The surface this binder covers is mostly helical, a stretch of methionines and other nonpolar residues with loops and charged side chains around it. It belongs to a nuclear transport factor 2 family protein from an Anaerolineae bacterium.

Target sequence: MDQRYQDFVAAWEDVVARDDLRGMAMMFTEDAVFRSPAVYKPYQGRKTIAGILSMVVQVFGPLTYTNWWANDAGGVVMQFATTVASPDGDKRLEIEGVDIFQLDDAGKITELRVMIRPLRGLQAVAAGMEALIAQMASSQ

Starting minibinder, 86 residues: SEFAEAVDELLELFEENAKNFDALAEQAEKQSDDPEVKELVRKHKKKIDEAEDDEERYYIVLDFINGMLAYKSGNEELFRRYLRAQ

Every structure and outcome here is computed, and nothing has been measured. Mutated residues are the binder's, and the residues they touch are the target's. Each mutant is compared with the working design, the best so far, which stays unchanged unless beaten.

E9 rests against A137, and L78 against V57 and Q58. Is the E9A, L78V mutant a predicted downgrade?

Yes, a downgrade. Neither new residue keeps a steady contact, probably because the shorter side chains cannot reach.

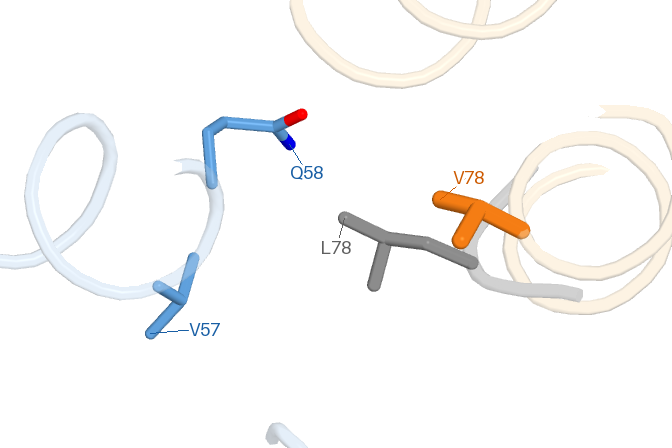
L78V beside V57 and Q58, with the old side chain gray, the new one orange and target residues blue. Only one of the repeated predictions is pictured each time, with dashes for its possible hydrogen bonds; the text counts only contacts that most of the models share.

Q27 grazes S139, while E55 lies against M26 and K47 and forms a salt bridge with R46. Would Q27M with E55D improve modelled binding?

No, it is a setback. M27 only brushes the target, and D55 pairs with K47 instead. Aspartate keeps the charge but may be too short for R46 and M26.

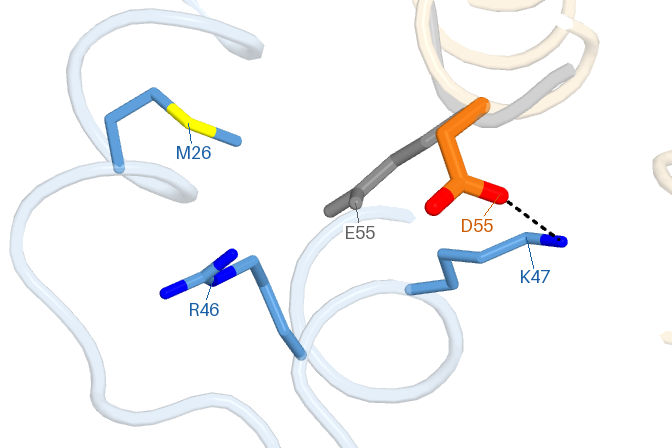
E55D with M26, R46 and K47.

E15 pairs with K47, and Y59 spreads across R22, A25, M26, K47 and A50. Would E15Q with Y59Q leave predicted binding unaffected?

No, it drops. Q15 merely skims T48, and Q59 holds only R22. The lost charge pair and the lost aromatic surface could each contribute.

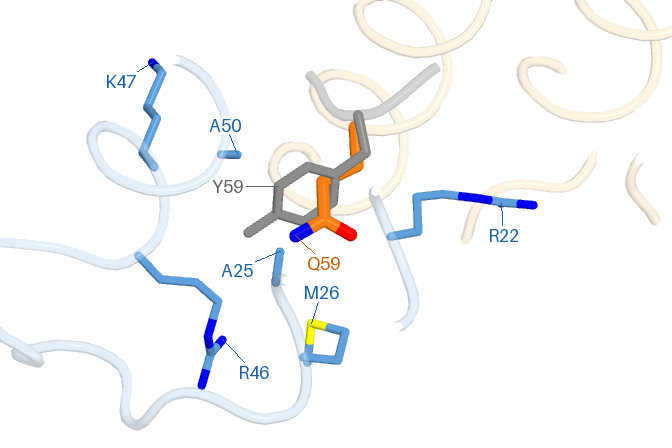
Y59Q with R22, A25, M26, K47 and A50.

Y58 leans on K47 and hydrogen-bonds to its backbone, next to Y59's broad contact. Suppose we claim that Y58M with Y59E binds better. Does the prediction agree?

It disagrees, rating the mutant far worse. No reliable bound arrangement emerges, so the new contacts are unknown. Removing both rings plausibly strips away an anchor.

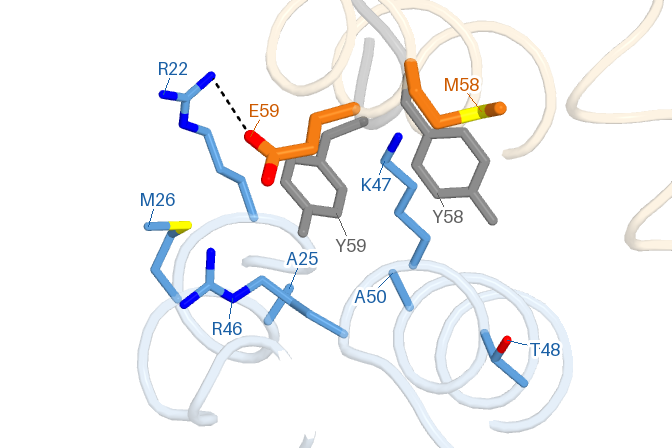
Y58M and Y59E near R22, M26, K47 and A50.

A4 lightly touches V39 and Y43, and V7 sits against Y43 and I52. Would A4Y with V7F disrupt computed binding?

Yes, it suffers. Y4 hydrogen-bonds to the backbone of Y40 and K41, and F7 adds M55 and I133. Yet the binder's F3 loses A126 and its A6 loses I133, suggesting that the bulk unseats the first helix.

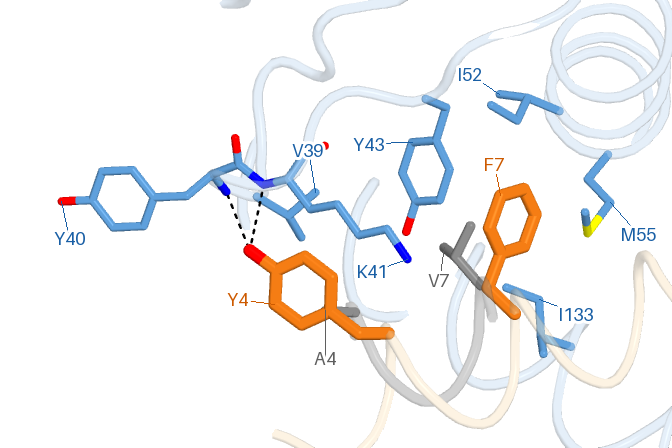
A4Y and V7F among V39, Y40, K41, Y43, I52, M55 and I133.

Q31 has no lasting contact, and K72 just brushes Q135 and S139. Should Q31T with K72N count as a predicted downgrade?

No, essentially a lateral move. T31 stays clear and N72 grazes Q135, so both positions seem peripheral. The binder's E15 loses its salt bridge without evident cost.

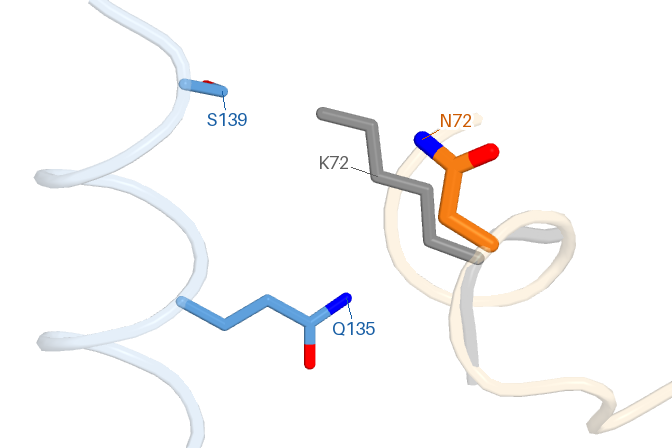
K72N beside Q135 and S139.

L10 nestles against M55, I133 and M136, while N66 hydrogen-bonds to S54 and Q58. Would switching to L10E with N66L improve predicted binding?

No, it is a large setback. E10 leaves M55 and bonds to Q140, while L66 keeps only the backbone one of N66's hydrogen bonds. A charge among nonpolar residues is probably costly, and leucine may crowd its polar neighbours.

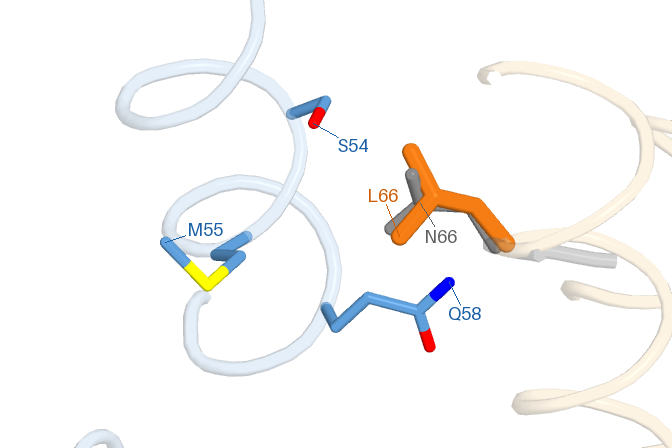
N66L with S54, M55 and Q58.

Back at V7, against Y43 and I52, and N66, bonded to S54 and Q58, would V7I with N66S leave modelled binding unaffected?

No, it rises, and this becomes the working design. I7 keeps the same partners, S66 keeps just the backbone bond to Q58, and the binder's L62 gains S54. Isoleucine may fill its space without phenylalanine's bulk, or serine may let the helix settle closer.

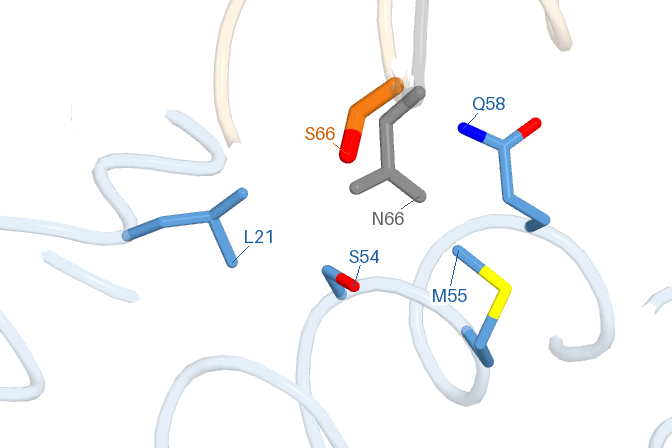
N66S with L21, S54, M55 and Q58.

E2 sits near the like-charged E130, and L13 now rests on M136. Does the prediction support a claim that E2L with L13I binds better?

No, it comes out worse. L2 makes no steady contact, while I13 adds A137 and Q140. Removing a repulsion and adding contacts does not explain a loss, though far away the binder's L78 and Y82 lose some packing.

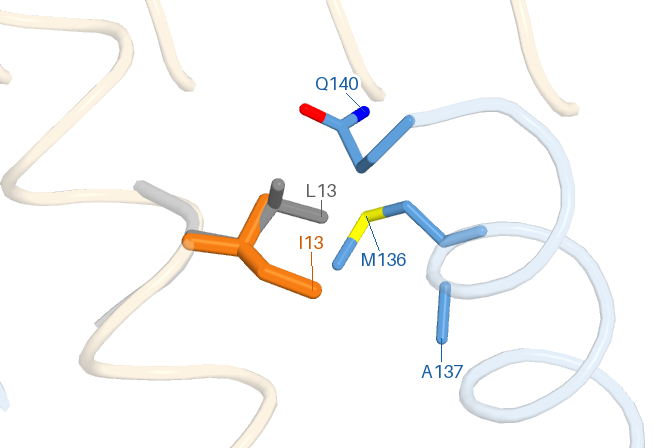
L13I with M136, A137 and Q140.

A4 skims V39 and Y43, and L62 fits against L21, A50, G51 and S54. Would A4I with L62Y disrupt predicted binding?

Yes, severely. I4 meets V39, Y62 loses S54, and the binder's F14 leaves G51. A tyrosine facing such small residues may prop the helices apart.

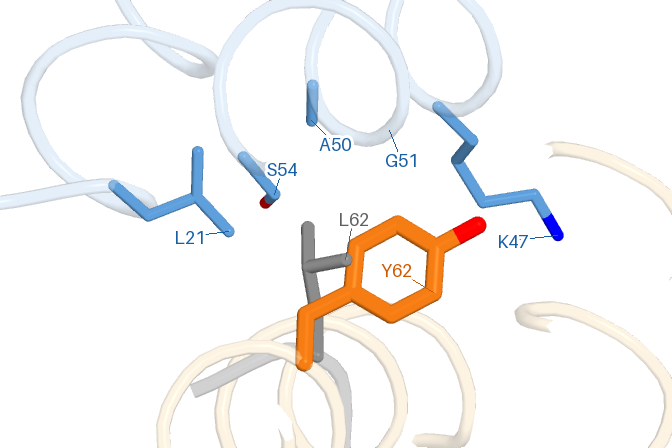
L62Y with L21, A50, G51 and S54.

L10 contacts M55, I133 and M136, and A70 only grazes Q58. Is L10F with A70T a computed downgrade?

Yes, a large one. T70 changes little, but F10 extends to G51, which the binder's F14 loses. The ring may be displacing its neighbour.

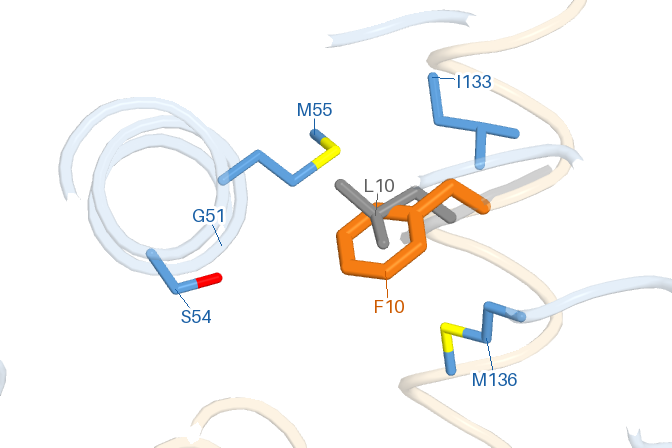
L10F with G51, M55, I133 and M136.

D8 forms a salt bridge with K41, as E56 does with R22. Would adopting D8L with E56R improve expected binding?

No, a setback. L8 rests on Y43 instead, and R56 puts positive charge beside R22. Both bridges are gone, which likely outweighs the new packing.

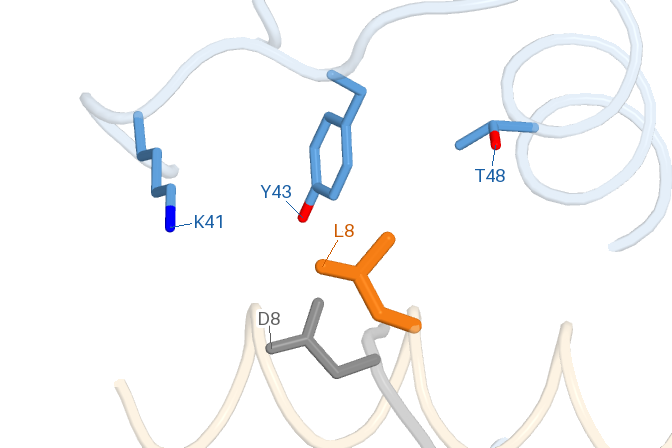
D8L with K41, Y43 and T48.

L11 touches T48, and E56 pairs with R22. Would L11I with E56D leave predicted binding as it is?

Yes, essentially unaffected. I11 touches Y43 and T48, and D56 keeps the salt bridge. Preserving the chemistry seems sufficient here.

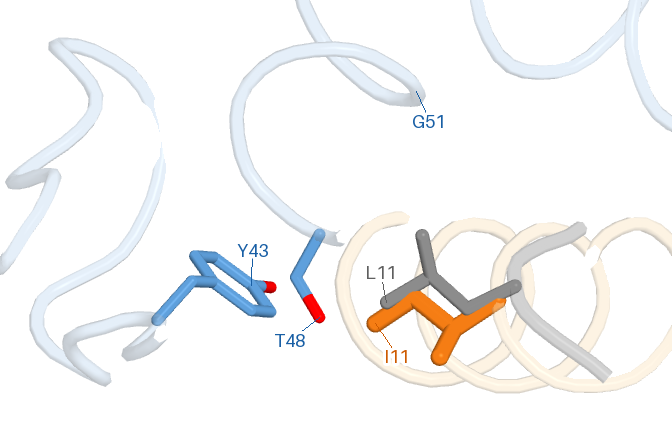
L11I with Y43, T48 and G51.

D8 pairs with K41, and L78 now lies against D19, V57 and Q58. Would the prediction agree that D8K with L78F binds better?

No, it rates the mutant far worse. K8 has no steady partner, and F78 loses D19. Lysine is probably unwelcome near K41, and the ring may fit less well than leucine.

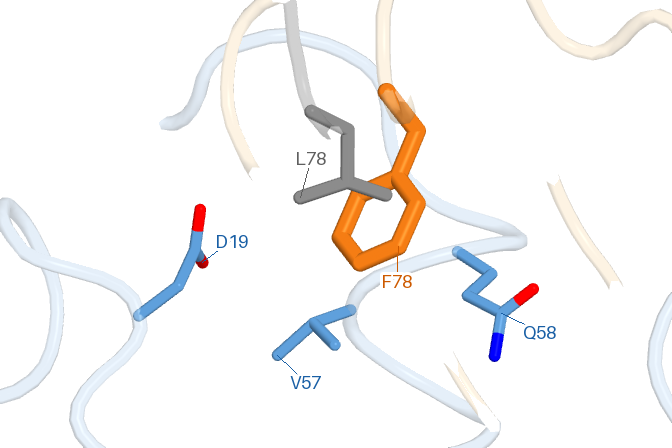
L78F with D19, V57 and Q58.

Q27 now makes no steady contact, and Y82 rests on L21. Would Q27P with Y82W disrupt modelled binding?

Yes, it weakens. Neither new residue holds the target, and the binder's L62 loses L21 and S54. Proline may distort the second helix, or tryptophan may not fit beside L21.

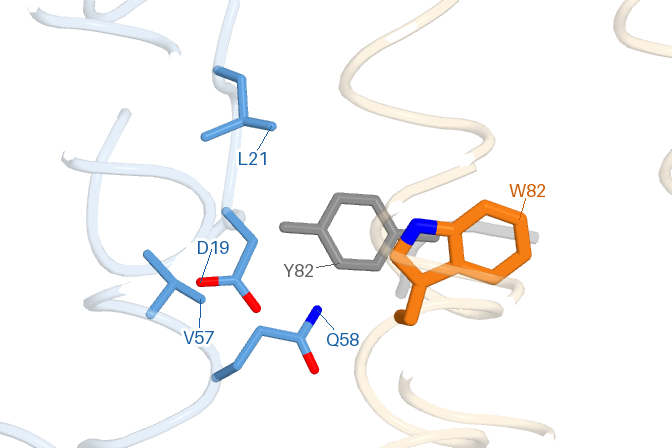
Y82W near D19, L21, V57 and Q58.

F3 lies among A38, V39, A126, M129 and E130, and Y58 holds K47. Is F3L with Y58W a predicted downgrade?

No, the two are about level. L3 gives up only A38, and W58 keeps both the packing and the backbone bond to K47. Either site appears to accept another sizeable hydrophobic side chain.

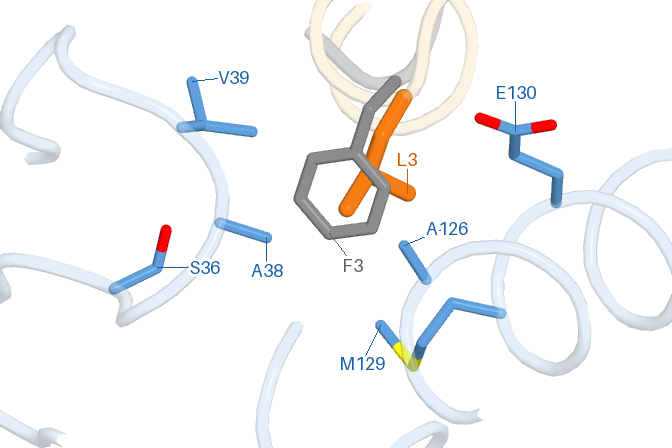
F3L with A38, V39, A126, M129 and E130.

L10 touches M55, I133 and M136, and L13 shares M136. Would moving to L10A with L13M improve predicted binding?

Yes, an improvement, and it becomes the working design. A10 keeps M55 and I133, while M13 spans M136 and Q140. The binder's L11 gains G51 and I52, and its F14 regains M55. A small residue at 10 may let the helix sit closer, consistent with the glutamate and phenylalanine mutants, though flexible methionine could share the credit.

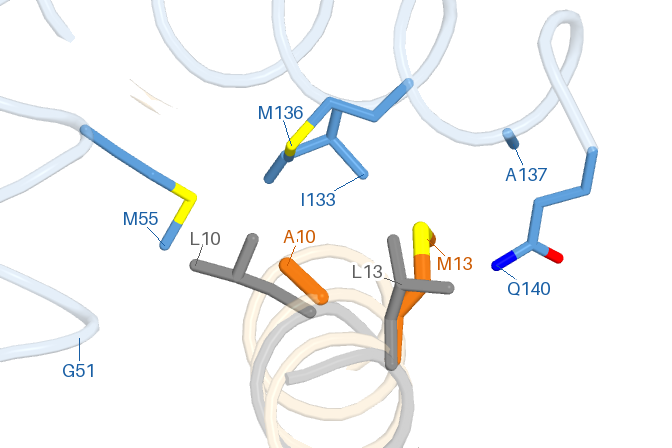
L10A and L13M with G51, M55, I133, M136 and Q140.

The best design overall carries V7I, L10A, L13M and N66S. It is predicted to bind far better than the start, with a confidently modelled interface.

Final sequence: SEFAEAIDEALEMFEENAKNFDALAEQAEKQSDDPEVKELVRKHKKKIDEAEDDEERYYIVLDFISGMLAYKSGNEELFRRYLRAQ

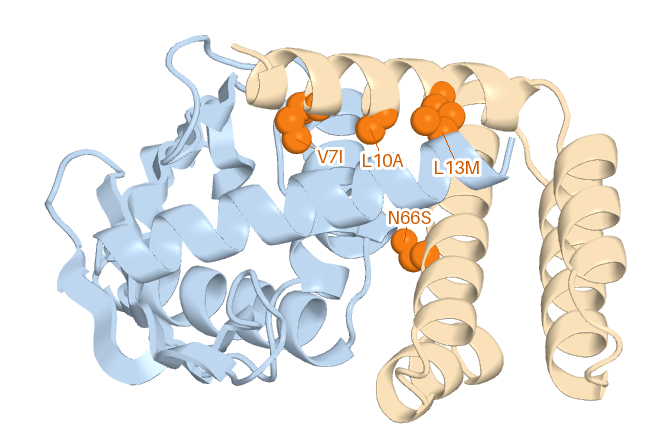
The final complex, with the target pale blue, the binder pale orange and side chains that differ from the start as orange spheres.

What, then, does this target want from a binder?

Mutations came in pairs, so single-position lessons remain inferences. On the binder's first helix, the predictions favor a close nonpolar fit, with phenylalanine or leucine at 3, isoleucine at 7, alanine at 10, leucine or isoleucine at 11, methionine at 13 and F14 retained. On its fourth helix they favor aromatics at 58 and 59 around the target's K47, leucine at 62 and a small serine at 66, followed by L78 and Y82 on the fifth. Acidic residues at 8, 55 and 56 suit the target's K41, R46 and R22, with glutamate's length preferred at 55.

The predictions discourage positive charge at binder positions 8 and 56, negative charge at 10, loss of the ring at 59, and added bulk at 4, 10, 62 or 78. A ring at 7 also looks unfavorable, even though it touches more of the target.